# Substitutions in a minibinder against an HxlR-type helix-turn-helix protein

The target is an HTH hxlR-type domain-containing protein, and the sequence used here may be just one domain of it. Its binding site is a largely hydrophobic surface of helices, bordered by strands near the N-terminus. The binder is a 76-residue minibinder.

Target sequence: MPAWVEGKLYFYADSPPRRLMELFSGKWSTMVLHALYHWPDERARTGELQRSLQGISKKMLFQTLKELELRGLIIRHVYDVIPPKVDYRLTPLGRTFAEPIEQMYQWGLENQAALDEMETCYQAASS

Starting design: MKLKDMTRKEKRRYARHFVREFMHFVFNGPDSEVDTLEGLSPEQYRSLSRPFFKFFMIVYGDEPDLDFEELFEEDD

In silico complex, binder last:
């Protein structure tokens, strides 16, 4: 559980809330979940994901997929066919995370001026 | 202290704080003193809060037994 200190709430590094927040520290984690959420049957092959996520390197995609798999948000499936076929799909937990991520995306589309203002504010303060 | 040991008023206060802090983490970063959310209208803030409340419910499961609308009700 987080702790209250002087009227402020703190999230310890290993707490469940902090571990969830750290999923958002990775550049590509939420984008991979979002891409799978919109893919037919919520699954896609590595090449399809790479083409959907412009700018991601193959190395970064594999690293992101491994991280999401270790967290139980996606599952890797190898088909016993020739040539070998591999895809990734959302687990039930992964879908649960992807649903609010989709809502955040929709908010951004509907509030682009606010996002621009946030960026301006952030840049002015960080200079 | 577990959420189940909290009064409903305490749960609402905790949920509001969770949602606020998570939104700041996502939009401003973990260590930022900048509050880029301060310029949002109440309607924008409320609508942005909804997916973050869903994350709250994911973290705590059945234990909170709160509705999203309660986050914006005044305390008694």
């Amino acid at each position: 559980m987080p702790a209250w200190v002087e009227g402020k709430l703190y999230f310890y590094a290993d707490s469940p809330p902090r571990r969830l927040m750290e999923l958002f520290s990775g550049k590509w984690s939420t984008m991979v979940l979002h891409a799978l959420y919109h893919w037919p049957d919520e699954r896609a092959r590595t090449g399809e994901l790479q083409r959907s996520l412009q700018g991601i390197s193959k190395k970064m995609l594999f690293q992101t997929l491994k991280e999401l798999e270790l967290r139980g948000l996606i599952i890797r499936h190898v088909y016993d066919v020739i040539p070998p076929k591999v895809d990734y799909r959302l687990t039930p937990l992964g879908r649960t995370f992807a649903e609010p991520i989709e809502q955040m995306y929709q908010w951004g589309l509907e509030n682009q001026a606010a996002l621009d203002e946030m960026e301006t504010c952030y840049q002015a303060a960080s200079s | 202290m577990k959420l189940k040991d909290m009064t409903r008023k305490e749960k609402r206060r905790y949920a509001r704080h969770f949602v606020r802090e998570f939104m700041h983490f996502v939009f401003n970063g973990p260590d930022s003193e900048v509050d880029t959310l301060e310029g949002l209208s109440p309607e924008q803030y409320r609508s942005l809060s909804r997916p973050f409340f869903k994350f709250f419910m994911i973290v705590y499961g059945d234990e909170p037994d709160l509705d999203f609308e309660e986050l914006f009700e005044e305390d008694d």

All structures and binding effects described here are computed, not measured.

At the start, the binder's first helix lies against target Trp4, Phe11, Met21 and Phe24. The following loop covers target Met118 and its neighbours, and the second helix runs past target Trp107, Met104, Pro100 and Phe97.

Each step modifies the working design, meaning the best so far, and is compared with it. Residues belong to the binder unless marked as the target's.

## Step 1: Tyrosine in place of Phe25

With tyrosine at position 25, the predicted verdict on binding is neutral. Phe25 rests against target Arg18 and Met21, while tyrosine, the same ring with a hydroxyl added, keeps only the methionine contact. The working design is unchanged.

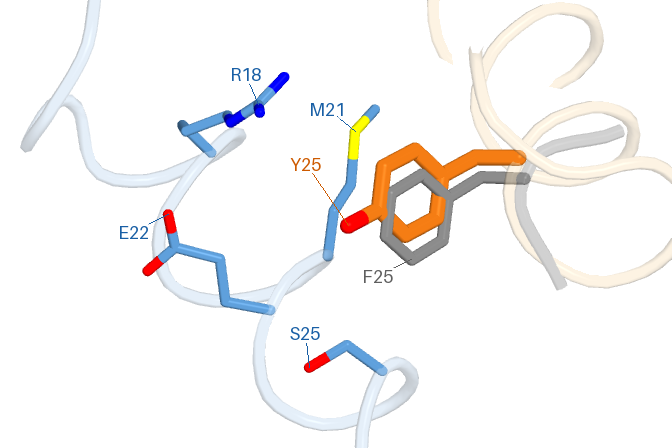
Tyrosine (orange) in place of Phe25 (gray), with target Arg18, Met21, Glu22 and Ser25 (blue). Only one of the repeated predictions is pictured each time, with dashes for its possible hydrogen bonds; the text follows the consensus of the predictions, so the two can differ.

## Step 2: Arginine in place of Glu21

The interface with Arg21 is predicted to be far worse than the working design's. Glu21 only grazes target Phe11, and the variant cannot be placed reliably, so contacts do not explain the loss. A longer, oppositely charged side chain may be unwelcome here. Glu21 stays.

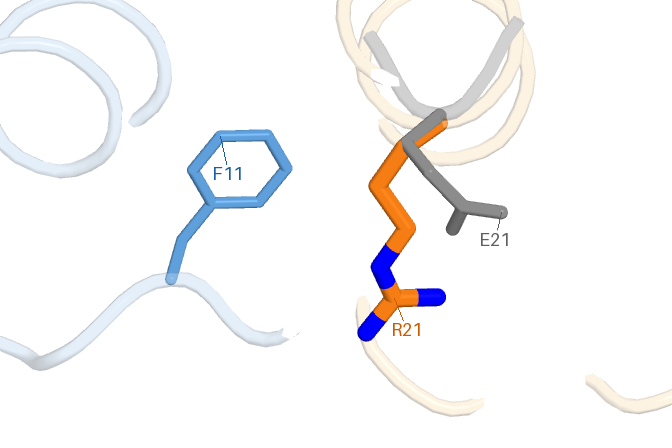
Arginine in place of Glu21, overlaid on the earlier pose, with target Phe11.

## Step 3: Phenylalanine in place of His17, tyrosine in place of Pro51, glycine in place of Phe55

The binder bearing these substitutions is expected to stick far worse, and is dropped. Originally His17 meets target Trp4, Pro51 meets target Pro100, Gln103 and Met104, and Phe55 spans target Leu20, Phe24, Phe97 and Pro100. No dependable arrangement emerges afterward. Glycine could leave a cavity and weaken the helix, but the other changes may share responsibility.

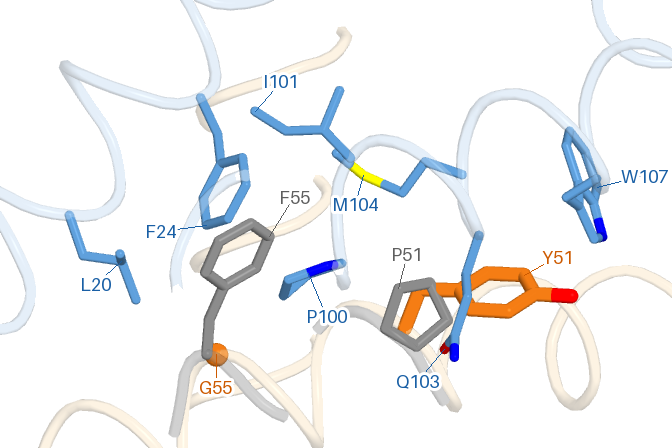
Tyrosine and glycine in place of Pro51 and Phe55, with target Phe24, Pro100 and Met104.

## Step 4: Valine in place of Gly39

For Val39, predicted binding is higher. The loop glycine has no stable contact, whereas valine nestles against target Glu117, Met118 and Cys121, probably burying hydrophobic surface that glycine leaves open. Elsewhere, Val34 gains target Tyr122, and Gln44 loses its hydrogen bond to target Asn111. Val39 enters the working design.

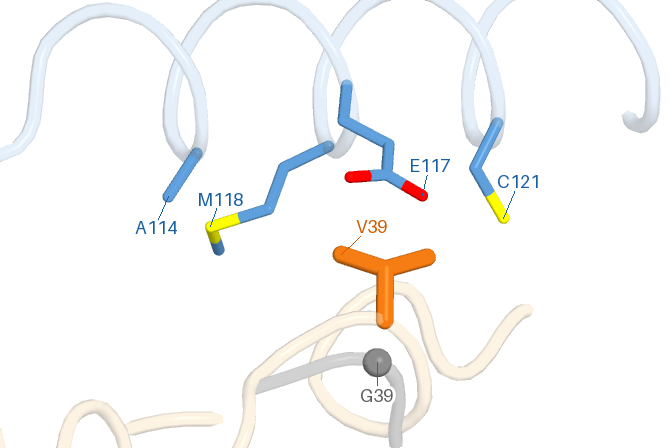
Valine in place of Gly39, with target Ala114, Glu117, Met118 and Cys121.

## Step 5: Threonine in place of Pro51

The complex with Thr51 is predicted to be looser. Both residues touch target Pro100, Gln103 and Met104, so local contacts offer no explanation, although distant Glu21 loses target Phe11. Proline's rigid, nonpolar ring may suit this spot better, and it is retained.

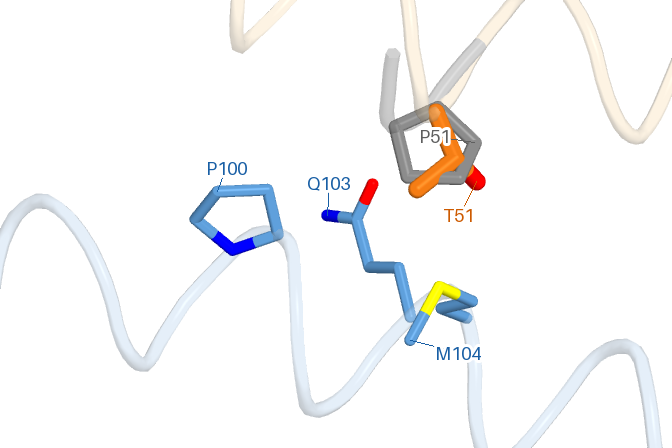
Threonine in place of Pro51, with target Pro100, Gln103 and Met104.

## Step 6: Leucine in place of Phe18, alanine in place of Ser32, methionine in place of Leu40

The computed verdict on this trio is strongly unfavorable. Beforehand, Phe18 contacts target Phe11 and Pro17, Ser32 brushes target Tyr122, and Leu40 bridges target Trp107 and Met118. The variant's position is uncertain. Reshaping two hydrophobic contacts is a plausible cause, though neither is tested alone. None is kept.

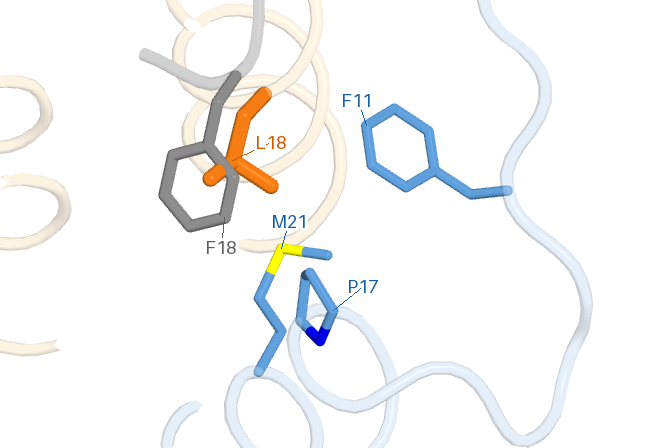
Leucine in place of Phe18, with target Phe11, Pro17 and Met21.

## Step 7: Valine in place of Glu21

The modelled interface with Val21 is about as good as the working design's. Valine leans on target Phe11 just as glutamate does, suggesting that the negative charge is dispensable. Phe18 adds target Met21 and Phe55 adds target Met104, without evident benefit. Glu21 remains.

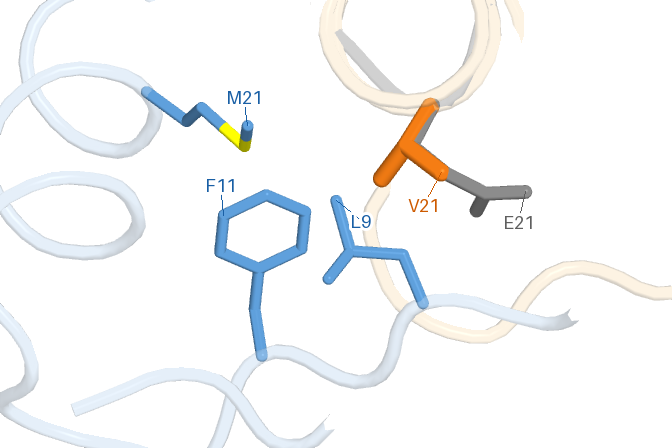
Valine in place of Glu21, with target Leu9, Phe11 and Met21.

## Step 8: Tyrosine in place of Phe25, alongside Val39

The binder bearing Tyr25 is expected to stick about as well as the working design. The ring keeps target Met21 and trades target Arg18 and Glu22 for target Ser25, apparently an even exchange. The working design stands.

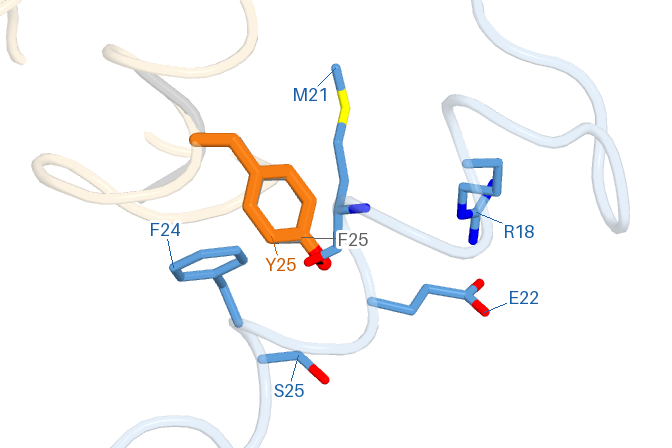
Tyrosine in place of Phe25, with target Arg18, Met21, Glu22, Phe24 and Ser25.

## Step 9: Alanine in place of His17, tyrosine in place of Phe25, leucine in place of Val59

For this combination, computed binding is higher. Ala17 keeps histidine's contacts with target Trp4 and Leu9. Tyr25 exchanges target Arg18 for target Ser25, and Leu59 touches target Pro16 and Pro17 where valine touches target Pro17 and Leu20.

Meanwhile Phe55 gains target Ile101 and Met104, and Phe18 shifts from target Pro17 to target Met21. The helices may be settling more snugly, but no single substitution can be credited. All three join the working design.

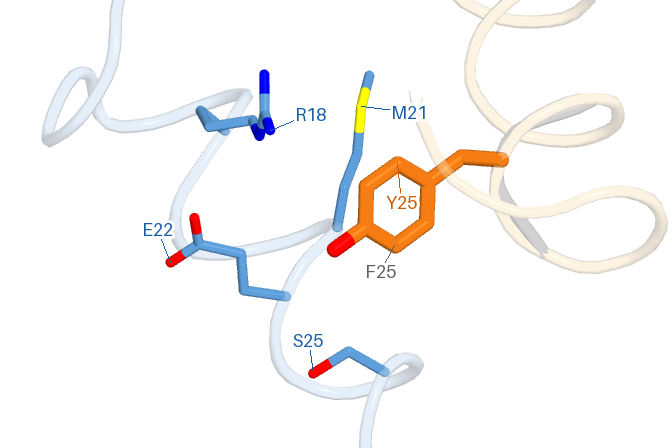
Tyrosine in place of Phe25, with target Arg18, Met21, Glu22 and Ser25.

## Step 10: Tryptophan in place of Phe27, leucine in place of Phe55, valine in place of Ile58

The resulting complex is predicted to be looser. Trp27 keeps target Met118 and adds target Leu115, but Leu55 loses target Leu20, Ile101 and Met104, and Val58 loses target Thr96. Lys54 leaves target Gln103 and forms a salt bridge with target Glu99. Thinner packing along the second helix probably outweighs the gains, and the set is discarded.

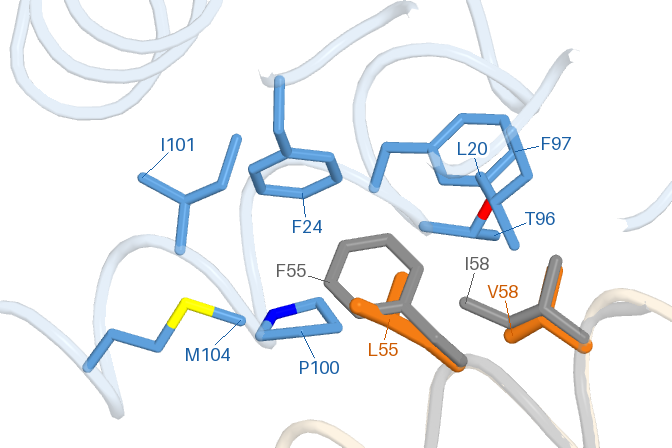
Leucine and valine in place of Phe55 and Ile58, with target Leu20, Phe24, Thr96 and Phe97.

## Step 11: Phenylalanine in place of Tyr25

For this reversal, the predicted verdict is neutral. The ring regains target Arg18 and releases target Ser25, keeping target Met21 and Glu22. The gain in step 9 therefore probably comes from Ala17, Leu59 or both. Tyr25 stays.

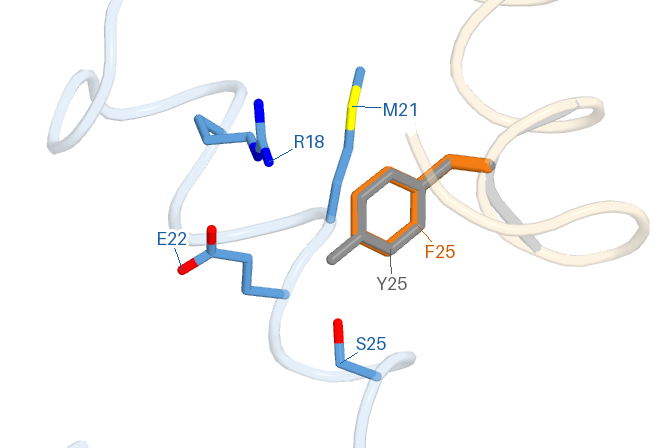
Phenylalanine in place of Tyr25, with target Arg18, Met21, Glu22 and Ser25.

## Step 12: Phenylalanine in place of Met1, serine in place of Leu48, tyrosine in place of Phe52

This interface is computed to be far worse than the working design's. The binder's Met1 scarcely reaches the target's own Met1, while Leu48 covers target Trp107 and Phe52 covers target Met104. The variant finds no convincing placement and is dropped. Small, polar serine seems a poor partner for tryptophan, though its effect is not isolated.

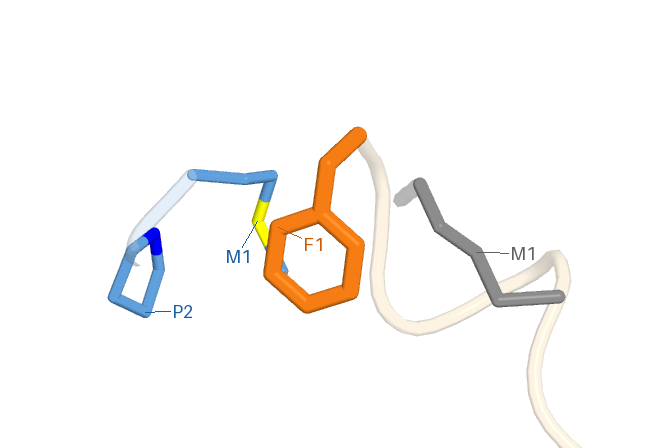
Phenylalanine in place of Met1, overlaid on the earlier pose, with target Met1 and Pro2.

## Step 13: Tyrosine in place of Phe18, leucine in place of Phe52, aspartate in place of Phe55

This binder is expected to stick far worse. The three original rings cover a hydrophobic stretch including target Phe11, Met21, Phe24 and Met104, and their replacements cannot be located with confidence. Burying aspartate's charge at position 55 is a likely cost, though all three changes could contribute. The phenylalanines remain.

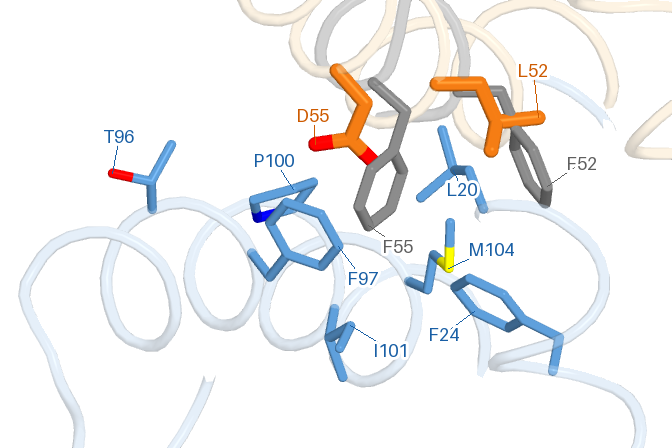
Leucine and aspartate in place of Phe52 and Phe55, overlaid on the earlier pose, with target Phe24, Phe97 and Met104.

## Step 14: Leucine in place of Phe18, isoleucine in place of Pro51, methionine in place of Leu59

For these substitutions, predicted binding is lower. Leu18 loses target Met21, Ile51 adds target Trp107, and Met59 trades target Pro16 for target Leu20. Lys54 gains a hydrogen bond to target Gln103, but Gln44 loses its backbone hydrogen bond to target Trp107. The missing ring or crowding by isoleucine could be responsible. Nothing carries forward.

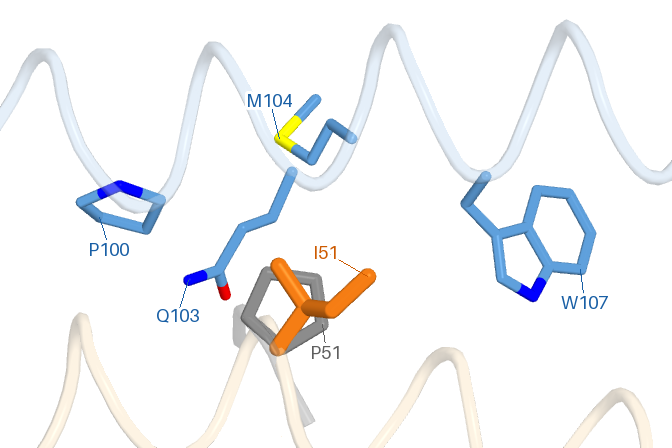
Isoleucine in place of Pro51, with target Pro100, Gln103, Met104 and Trp107.

## Step 15: Leucine in place of Phe27

The modelled complex with Leu27 is about as tight as before. Either side chain lies against target Met118, so this contact seems not to need an aromatic ring. Phe27 is retained.

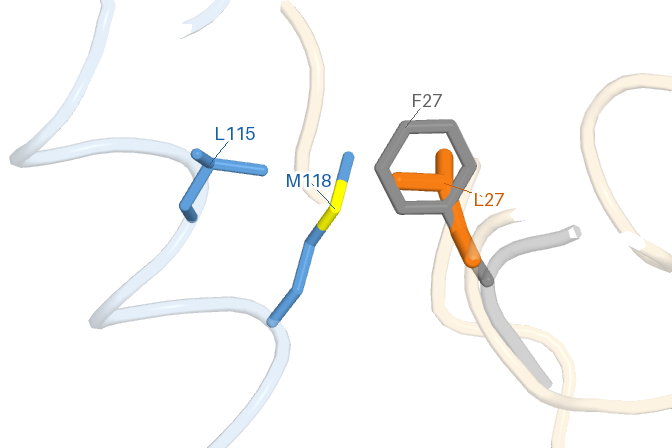
Leucine in place of Phe27, with target Leu115 and Met118.

## Step 16: Glutamine in place of Glu21, leucine in place of Phe22, phenylalanine in place of Leu48

Here the computed verdict is strongly unfavorable. Gln21 leaves target Phe11 and hydrogen-bonds to the backbone of target Leu9, while Leu22 loses target Leu20. Phe48 still touches target Trp107, but Gln44's backbone hydrogen bond to that residue disappears. Phe18 and Tyr25 also change partners, hinting that the redistributed bulk disturbs the fit. The set is rejected.

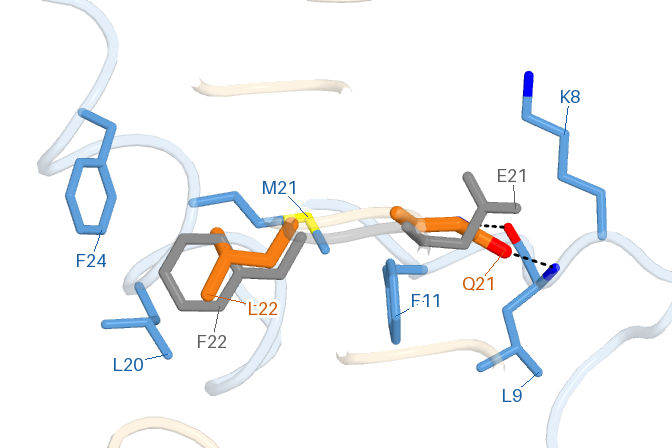
Glutamine and leucine in place of Glu21 and Phe22, with target Leu9, Phe11, Leu20 and Phe24.

## Step 17: Glycine in place of Glu21, alanine in place of Ser47, tyrosine in place of Phe52

The predicted interface roughly equals that of the working design, which stands. Gly21 gives up target Phe11, Ala47 loses serine's hydrogen bond to target Trp107, and Tyr52 keeps target Met104. Neither lost contact seems essential. Tolerance of Tyr52 here also points toward the other substitutions in step 12.

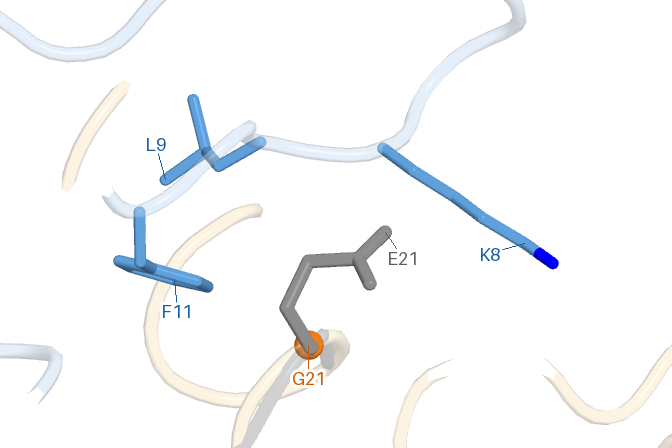
Glycine in place of Glu21, with target Lys8, Leu9 and Phe11.

## Step 18: Tyrosine in place of Arg13

The binder bearing Tyr13 is expected to stick about equally well. Tyrosine keeps arginine's contact with target Trp4 and adds target Leu9, while Ala17 trades target Trp4 for target Phe11. Packing at this edge seems to rearrange without improving, and Arg13 stays.

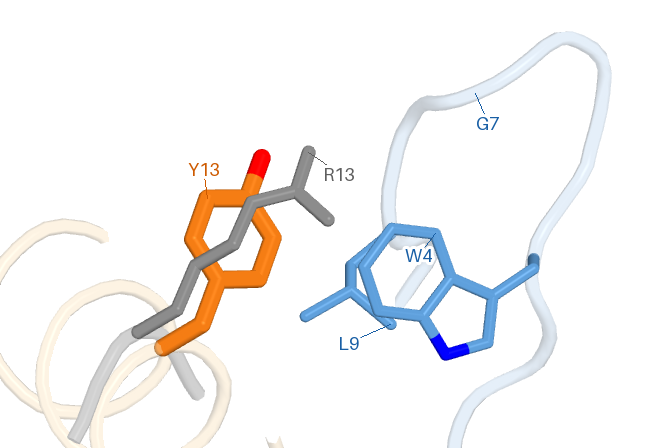
Tyrosine in place of Arg13, with target Trp4, Gly7 and Leu9.

## Step 19: Glutamate in place of Asp35

For Glu35, predicted binding is steady. Both acidic residues merely skim target Cys121, so an extra methylene probably has little to act on. Asp35 remains.

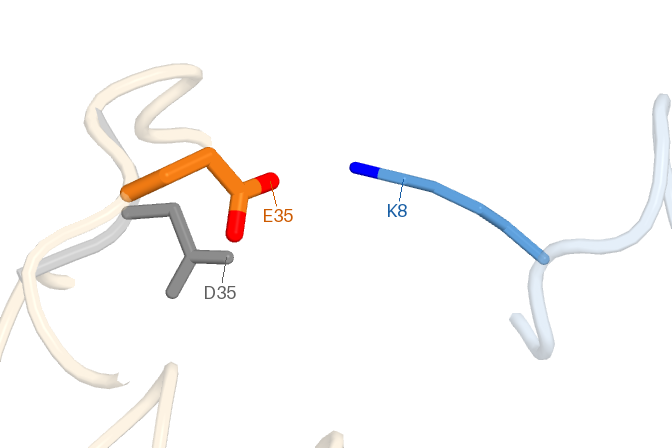
Glutamate in place of Asp35, with target Lys8.

## The final design

The best design comes from step 9, with alanine in place of His17, tyrosine in place of Phe25, valine in place of Gly39 and leucine in place of Val59. It is predicted to bind far better than the starting design, and its interface is modelled with confidence.

Final sequence: MKLKDMTRKEKRRYARAFVREFMHYVFNGPDSEVDTLEVLSPEQYRSLSRPFFKFFMILYGDEPDLDFEELFEEDD

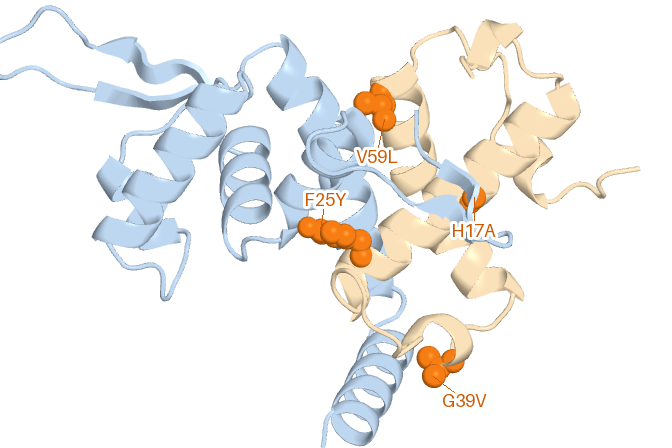
The final complex, with the target pale blue, the binder pale orange and the substituted side chains as orange spheres.

## What this target wants from a binder

The predictions favor a broad hydrophobic face built around aromatic rings. Phe55 reaches target Leu20, Phe24, Phe97, Pro100, Ile101 and Met104, while Phe18 and Phe22 meet around target Met21. Every variant replacing one of these rings fares worse, although always alongside other substitutions.

In the loop, the predictions favor valine over glycine at position 39, against target Met118 and Cys121, the only gain traced to a single substitution. They also favor proline at 51 and, less certainly, leucines at 40 and 48 against target Trp107. Small Ala17 and larger Leu59 are favored in combination.

There is more freedom elsewhere: position 25 accepts phenylalanine or tyrosine, 27 accepts leucine, 13 tyrosine, 21 valine and 35 glutamate. The changes to avoid are arginine at 21, threonine at 51 and, by inference from grouped substitutions, a smaller or charged residue at 55 or a small polar one at 48. In these models, a new hydrogen bond or salt bridge does not appear to make up for disturbed hydrophobic packing.